The surface that this binder covers on large ribosomal subunit protein uL24 has two parts: a protruding loop with a short, mostly nonpolar helical turn at its tip, and a neighbouring stretch of strands rich in charged side chains. The binder is an antibody Fv. All structures and binding outcomes described here come from a computer model, and none has been measured at the bench.

The target sequence is: MQKIRRDDEIIVIAGKDKGKRGKVLKVLADDRLVIGGVNLVKRHTKPNPMAGVQGGIVEKEAPLHASNVAIFNGETNKADRVGFKVEDGKKIRVFKSTQKAVDA

The starting design is: VH: EVQLVESGGGLVQPGGSLRLSCAASGFTFSDHGMNWVRQAPGKGLEWVGQILSKKYGYTTHYAESVKGRFTISRDDSKNSLYLQMNSLKTEDTAVYYCARGGSVKNGLDYWGQGTTVTVSS VL: DIVMTQTPLSLSVTPGQPASISCKSSQSLVYDGVLQVLNWVLQKPGQSPQRLIYEYKNRDSGVPDRFSGSGSGTDFTLKISRVEAEDVGVYYCMQPLNGYTFGQGTKLEIK

This is the structural model for those sequences.
């Protein structure tokens, strides 16, 4: 069972973006994540007038390793860890500090 | 404020013709590609076609279902988009929306209120 | 043509509960190796369509932050963290890369 999933709120705990929060946009292989507003890199793009793409320099989230992030607990306003418990015969993710469901 | 107002809808017999207009305001019309999107009664959205901005030569593109029958044009001096519909079929019955192509935020960022075209005997 | 497939086609949600809508495209929506050009559009009852999300994750101006987009390539999701009565309507995903094609729509209703 994956600890960090798409759409989780995370906080960066290491590296140049330490302290930034963002939503997980994609979970990749090898424990890497793409996180909104985090680890931005600049790329040049070509115009596509049919699609309404202006082109030029855009920022794109580059993947970063999950070890650089923690789940963010909105109730405590702090970084937290993911635990699991069985509820109604199903294994669910919980915040370790509060034991409340991550997927409320 | 961006505004798009469609007009010219009505009742027409199969095989007939109709010309729709879309009046634009609140933005630099000549900087944007413009689109027609339709919605048959009780159905989803279907793109009809587009005309690109002056910068891109006013190039037009059409959905296959209307190619050869519909013609999109624009008059930047009047901030107006047009849809000439010929050889109309009952399946062309729909609400027709004018939609602005984005120049910074791609896709269709503003939509008009629509004008209704009914094709029936 | 790029086919856009939405699931579910309808949702009935208790107010305050989350909602999730999936959109899958028959081809990648990554433009020039960089931009994922998926849009989400809402049509409220009796109204014309309005765009909610551009470039798969970016909210348009005035769209509440309870709406969020995520995904990559061919697999995209729109989430509403806490559904409100004003959120009822039909949600469409749309791609602009090869003509413009829309998903079938997902009707959101309040239970």
């Amino acid at each position: 069972m994956q600890k960090i999933r798409r759409d989780d709120e995370i906080i960066v705990i290491a590296g140049k973006d330490k302290g930034k929060r963002g939503k997980v946009l994609k979970v990749l292989a090898d424990d890497r994540l793409v996180i909104g507003g985090v680890n931005l890199v600049k790329r040049h793009t070509k115009p596509n007038p049919m699609a309404g793409v202006q082109g030029g320099i855009v920022e794109k989230e580059a993947p970063l390793h999950a070890s650089n992030v923690a789940i963010f607990n909105g109730e405590t306003n702090k970084a937290d860890r993911v635990g699991f418990k069985v509820e109604d015969g199903k294994k669910i993710r919980v915040f370790k500090s509060t034991q409340k469901a991550v997927d409320a | 404020e961006v505004q798009l107002v469609e007009s010219g809808g009505g009742l027409v017999q199969p095989g007939g013709s109709l010309r729709l207009s879309c009046a634009a305001s609140g933005f630099t019309f000549s900087d944007h590609g413009m689109n027609w999107v339709r919605q048959a009664p009780g159905k989803g959205l279907e793109w009809v076609g587009q005309i690109l901005s002056k910068k891109y030569g006013y190039t037009t593109h059409y959905a296959e279902s209307v190619k050869g029958r519909f013609t999109i044009s624009r008059d930047d001096s009047k901030n107006s988009l047009y849809l000439q519909m010929n050889s109309l079929k009952t399946e062309d019955t729909a609400v027709y929306y004018c939609a602005r192509g984005g120049s910074v935020k791609n896709g269709l960022d503003y939509w008009g209120q629509g004008t209704t075209v009914t094709v029936s005997s | 043509d790029i086919v856009m497939t939405q699931t579910p086609l309808s949702l009935s949600v208790t107010p305050g509960q989350p909602a999730s809508i999936s959109c899958k495209s028959s081809q990648s929506l990554v433009y020039d190796g960089v931009l994922q050009v998926l849009n989400w559009v809402l049509q409220k009852p009796g109204q014309s369509p309005q765009r909610l999300i551009y470039e798969y994750k970016n909210r348009d101006s005035g769209v509440p932050d309870r709406f969020s987009g995520s995904g990559s390539g061919t697999d995209f999701t729109l989430k509403i963290s806490r559904v409100e009565a004003e959120d009822v309507g039909v949600y469409y995903c749309m791609q602009p890369l090869n003509g413009y094609t829309f998903g079938q729509g997902t009707k959101l209703e309040i239970k």

Residues are numbered sequentially along each chain, without an antibody numbering scheme. Binder residues carry the label VH or VL, and unlabelled residues belong to the target. At the start, loops from both chains surround the target's tip, P49 to V53, while VL CDR-L2 and framework lie against R6, D7, K23, L25 and K26. Each variant is built on the current lead and compared with it.

The first variant changes K to G at VH position 105, a CDR-H3 residue with no lasting target contact. Predicted affinity decreases, and the starting design remains the lead. The model cannot place the variant reliably, so contacts do not explain the loss, though glycine may make the loop too flexible.

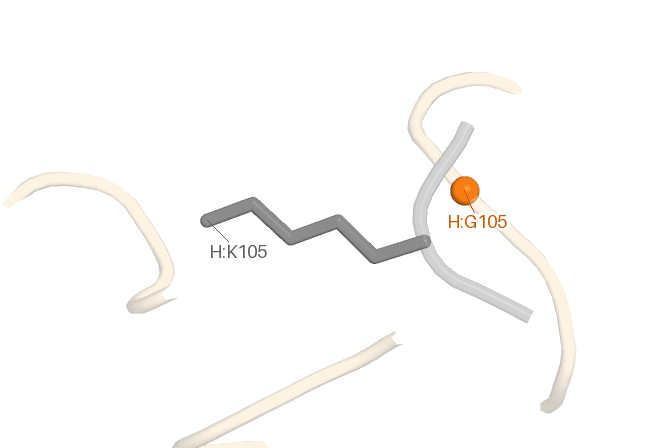
K to G at VH 105 is shown with the old side chain in gray and the new in orange; target residues, blue in close-ups, are too distant to appear here. Dashes in these pictures mark polar contacts in a single prediction; the text goes by what most predictions agree on, which may be fewer bonds.

In CDR-L3, L to F at VL position 97 replaces a leucine that only grazes the target's N48 and A51. The result is a predicted loss. No dependable binding arrangement emerges, perhaps because the rigid ring needs more room than exists beside the tip.

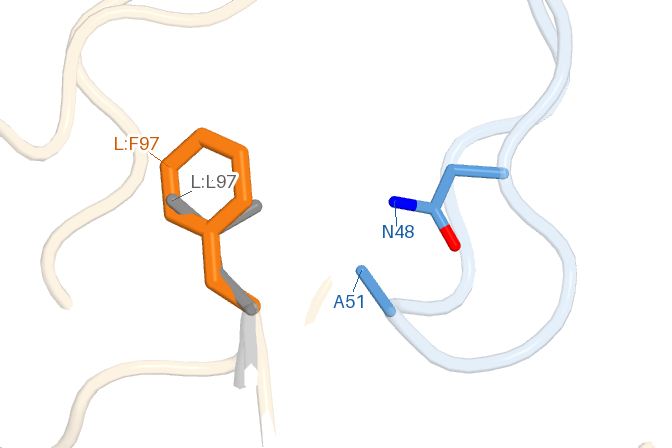
L to F at VL 97 is overlaid on the lead's pose, beside target N48 and A51.

Y to G at VL position 100 removes a tyrosine that hydrogen bonds to the backbone of target M50. Computed binding goes down. The variant's placement is uncertain, but glycine has no side chain to supply that bond and probably leaves a gap.

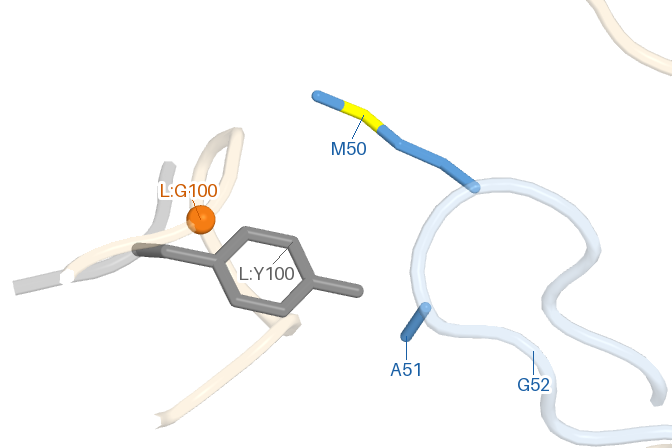
Y to G at VL 100 appears with target M50, A51 and G52.

The mutation G to Y at VL position 33 alters a CDR-L1 residue whose backbone hydrogen bonds to target K60. This variant is expected to be a weaker binder. Its contacts cannot be assigned, but the loop may need a backbone bend that glycine adopts more easily than tyrosine.

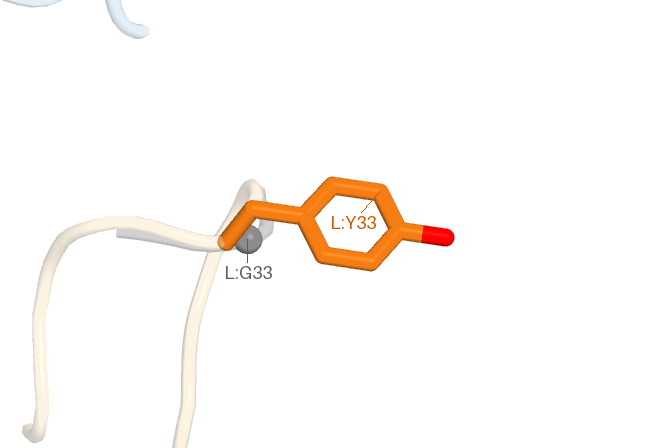
G to Y at VL 33 is overlaid on the lead's pose, with no target residue near enough to draw.

G to F at VH position 107 adds a ring where the CDR-H3 backbone hydrogen bonds to the backbone of target A51. Predicted affinity decreases. The model settles on no clear complex, and a plausible reason is that two backbones this close leave little space for a side chain.

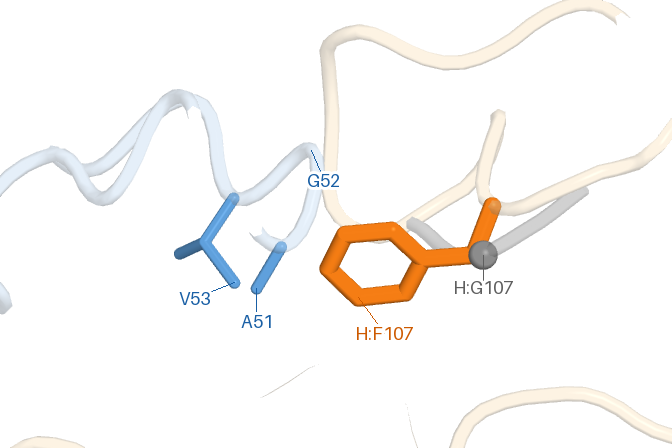
G to F at VH 107 is superimposed on the lead's pose, near target A51, G52 and V53.

In CDR-H2, L to D at VH position 52 replaces a leucine resting against target P49. Computed binding goes down. The bound geometry is unresolved, but a charged carboxylate is likely a poor partner for proline's hydrocarbon ring.

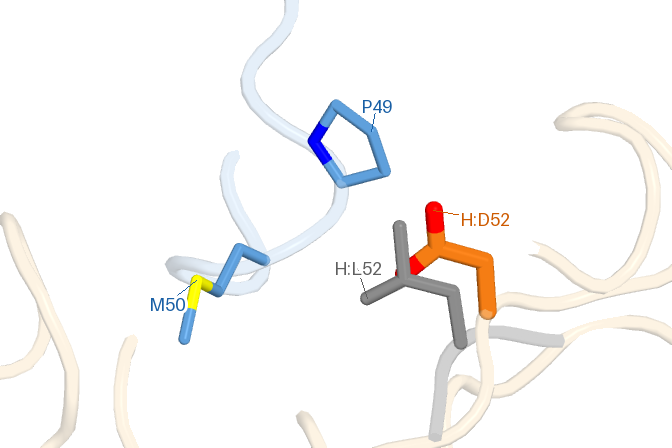
L to D at VH 52 is shown beside target P49 and M50.

V to A at VL position 37 trims a CDR-L1 valine that just brushes target V53. The predicted loss is large. No reliable complex is available, and so faint a contact hardly explains the size of the effect. The valine may also support its own loop.

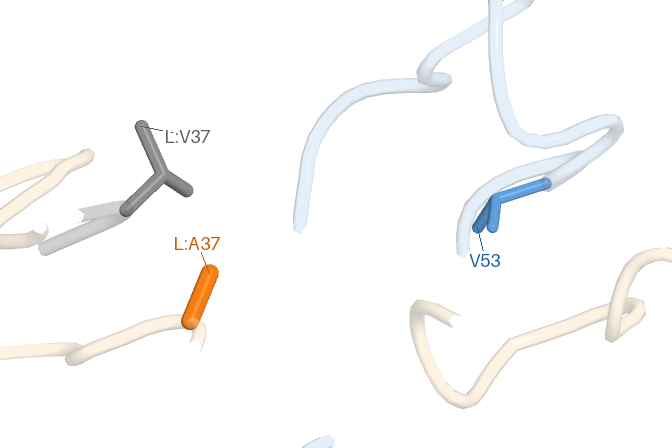
V to A at VL 37 is shown with target V53.

L to V at VH position 52 puts a smaller hydrocarbon in place of the leucine on target P49. The variant is expected to be a weaker binder. It cannot be placed with confidence, but together with the aspartate result it suggests that this site needs leucine's reach and shape as well as its nonpolar character.

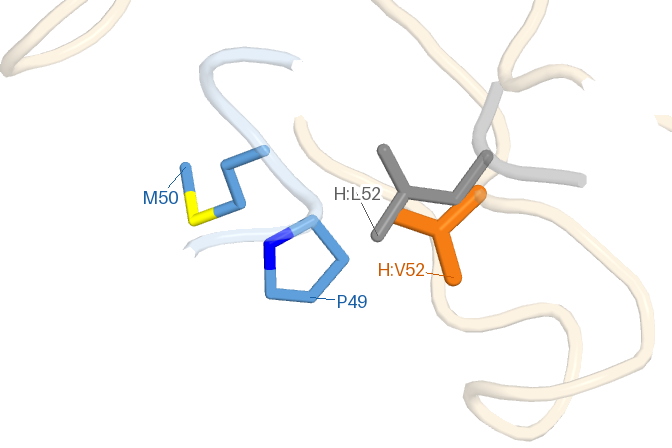
L to V at VH 52 appears next to target P49 and M50.

V to K at VL position 37 swaps the valine at the edge of target V53 for a long, positive side chain. Predicted affinity decreases, so the starting design is still the current lead. The new contacts are uncertain, though a charge is probably unwelcome in these nonpolar surroundings.

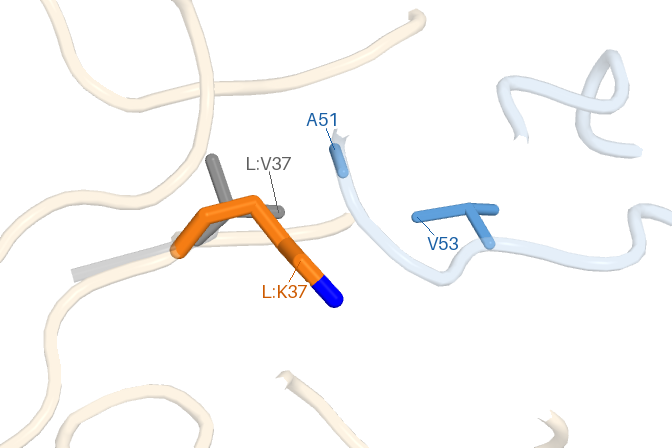
V to K at VL 37 is drawn with target A51 and V53.

Y to W at VL position 31 enlarges a CDR-L1 ring that hydrogen bonds to the backbones of target K46 and P47 and lies against K46, N48 and V53. Computed binding goes up, and this variant becomes the current lead. Tryptophan keeps the K46 bond and the existing packing, and trades the P47 bond for packing against that proline. Its broader face seems to more than repay the missing bond.

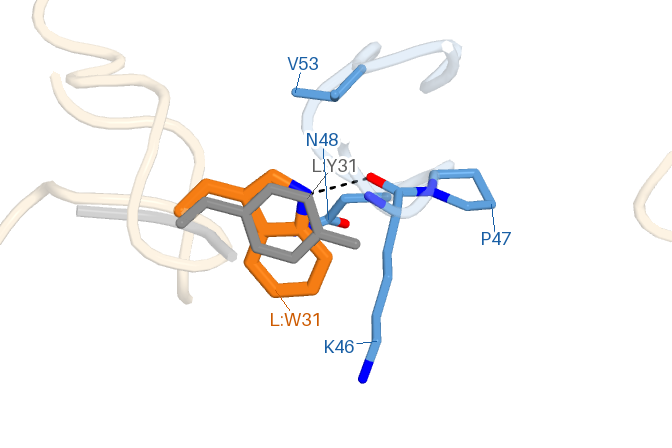
Y to W at VL 31 is shown among target K46, P47, N48 and V53.

With VL W31 in place, K to G at VH position 105 again removes the lysine that has no steady partner on the target. This time there is a large predicted loss. The model again finds no trustworthy arrangement, which fits the idea that this residue helps CDR-H3 hold its shape.

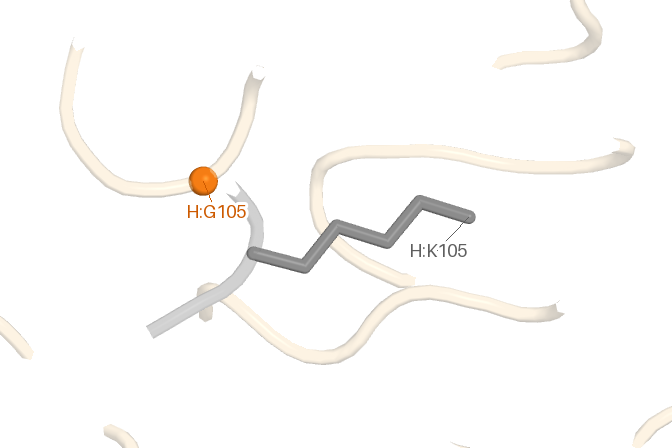
K to G at VH 105 is shown with no target residue within drawing range.

In CDR-L2, K to V at VL position 57 replaces a lysine that touches target L25 and forms a salt bridge with E61. Predicted affinity is essentially unchanged, and the lead keeps its lysine. Valine retains the L25 contact without the bridge, while VH Q50 picks up packing against target M50. The bridge may be worth little, as is common for charge pairs exposed to water, or the added packing may offset its loss.

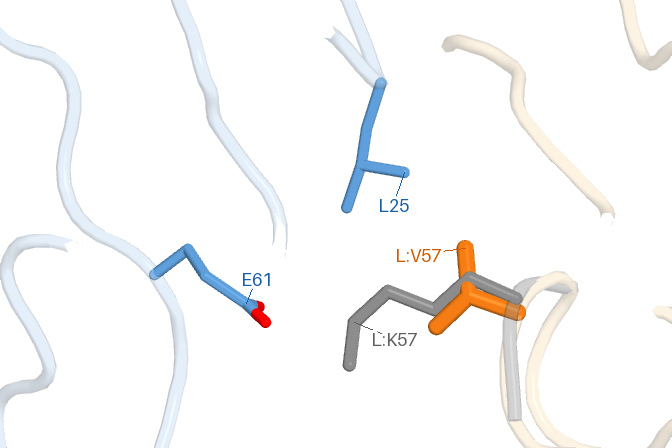
K to V at VL 57 appears with target L25 and E61.

N to M at VH position 106 changes a CDR-H3 asparagine that sits against target G52 and V53. Computed binding goes down sharply. No convincing complex is modelled, and the longer methionine may not fit so close to the target's backbone.

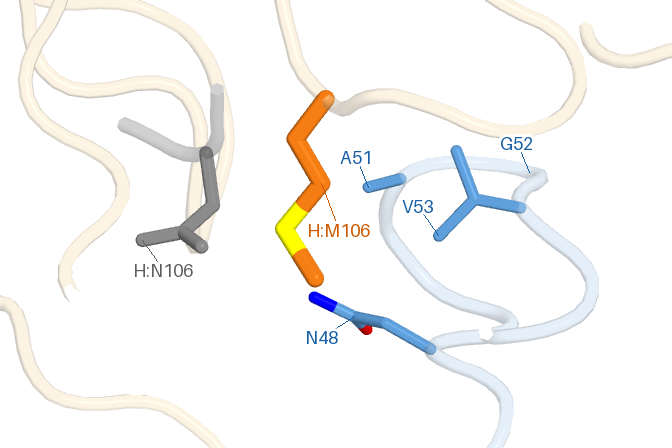
N to M at VH 106 is drawn near target N48, A51, G52 and V53.

V to L at VL position 37 adds one carbon to the valine that scarcely reaches target V53. This brings a predicted gain, and leucine joins VL W31 in the current lead. It now rests fully against V53, probably filling space that valine leaves open, which alanine cannot do and lysine could do only by bringing a charge.

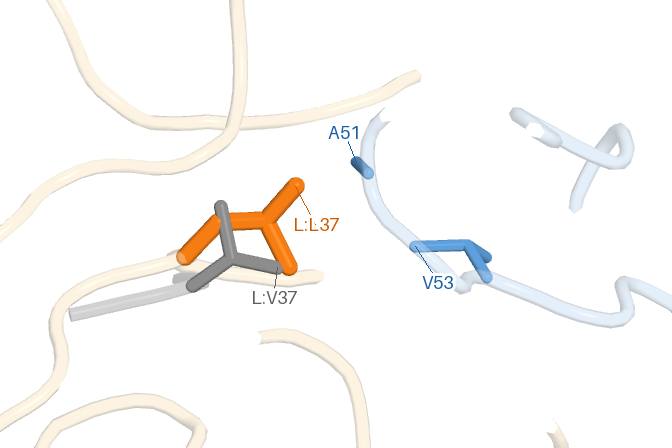
V to L at VL 37 is shown beside target A51 and V53.

L to Y at VL position 37 then exchanges that leucine on target V53 for an aromatic residue. The variant is expected to be a much weaker binder, so leucine stays. Its placement is unclear, but the series suggests a nonpolar space of limited size that tyrosine overfills.

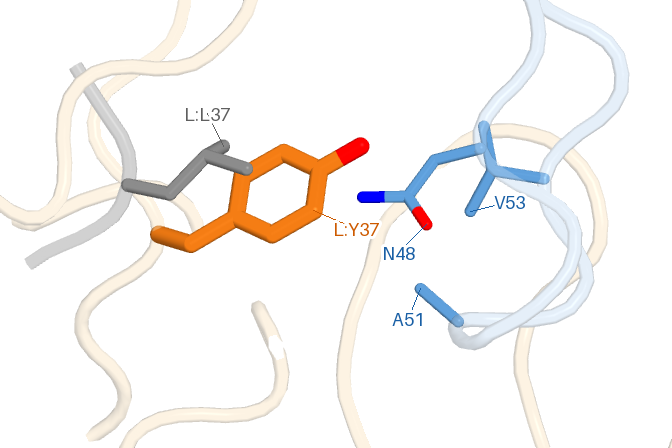
L to Y at VL 37 appears with target N48, A51 and V53.

Q to E at VL position 36 puts a negative charge on a CDR-L1 residue that makes no consistent target contact. Predicted affinity increases greatly, and the variant becomes the current lead. The glutamate forms a salt bridge with target K26, VL Y56 now leans on that lysine too, and the backbone hydrogen bond to target K60 passes from VL G33 to VL V34. Because glutamine and glutamate are nearly the same shape, the new charge pairing is the likeliest cause.

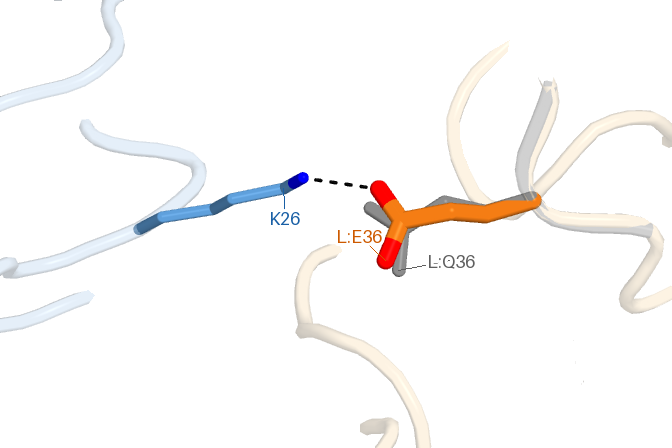
Q to E at VL 36 is shown with target K26.

D to E at VL position 32 lengthens an aspartate that lies against target K46 and hydrogen bonds to its backbone. The outcome is a predicted loss, and the mutation is not kept. Glutamate preserves both contacts, but VL W31 loses its packing with target P47, and the K60 bond moves back from VL V34 to VL G33. The extra carbon apparently nudges CDR-L1 into a less favorable position.

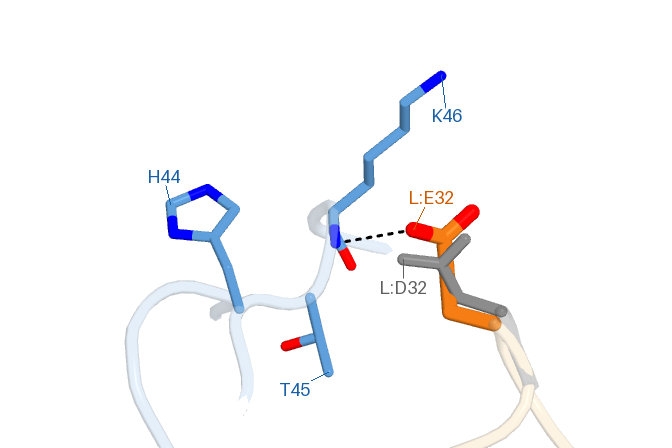
D to E at VL 32 is drawn beside target H44, T45 and K46.

The best design overall carries three mutations, all in CDR-L1: Y to W at VL position 31, Q to E at VL position 36 and V to L at VL position 37. It is expected to be a much stronger binder than the starting design, and its interface is modelled with confidence.

Its sequence is: VH: EVQLVESGGGLVQPGGSLRLSCAASGFTFSDHGMNWVRQAPGKGLEWVGQILSKKYGYTTHYAESVKGRFTISRDDSKNSLYLQMNSLKTEDTAVYYCARGGSVKNGLDYWGQGTTVTVSS VL: DIVMTQTPLSLSVTPGQPASISCKSSQSLVWDGVLELLNWVLQKPGQSPQRLIYEYKNRDSGVPDRFSGSGSGTDFTLKISRVEAEDVGVYYCMQPLNGYTFGQGTKLEIK

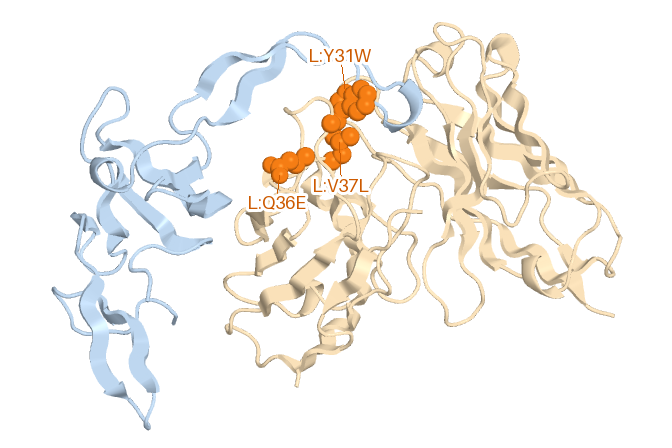
The whole final complex shows the target in pale blue and the binder in pale orange, with the mutated side chains as orange spheres.

Against this target, the predictions favor a close fit around the protruding loop and a complementary charge beside it. In CDR-L1, that means a broad aromatic at VL 31 against target K46 to N48, a short aspartate at VL 32, an acid at VL 36 for target K26, and a medium aliphatic side chain at VL 37 for target V53. At the tip, they favor keeping VH L52 on P49, VL Y100 on M50 and VH N106 beside G52. VL framework residues, including S70, D75 and T77 around target R6, also contribute contacts, but no variant tests them. The salt bridge from VL K57 to target E61 appears dispensable.

The predictions argue against added bulk at VH 106 or VL 97, aromatic rings in place of VH G107 or VL G33, and shorter or charged side chains at VH 52 and VL 37, where VL 37 also tolerates tyrosine poorly. They likewise disfavor glycine at VH 105, even though the lysine there has no steady contact with the target.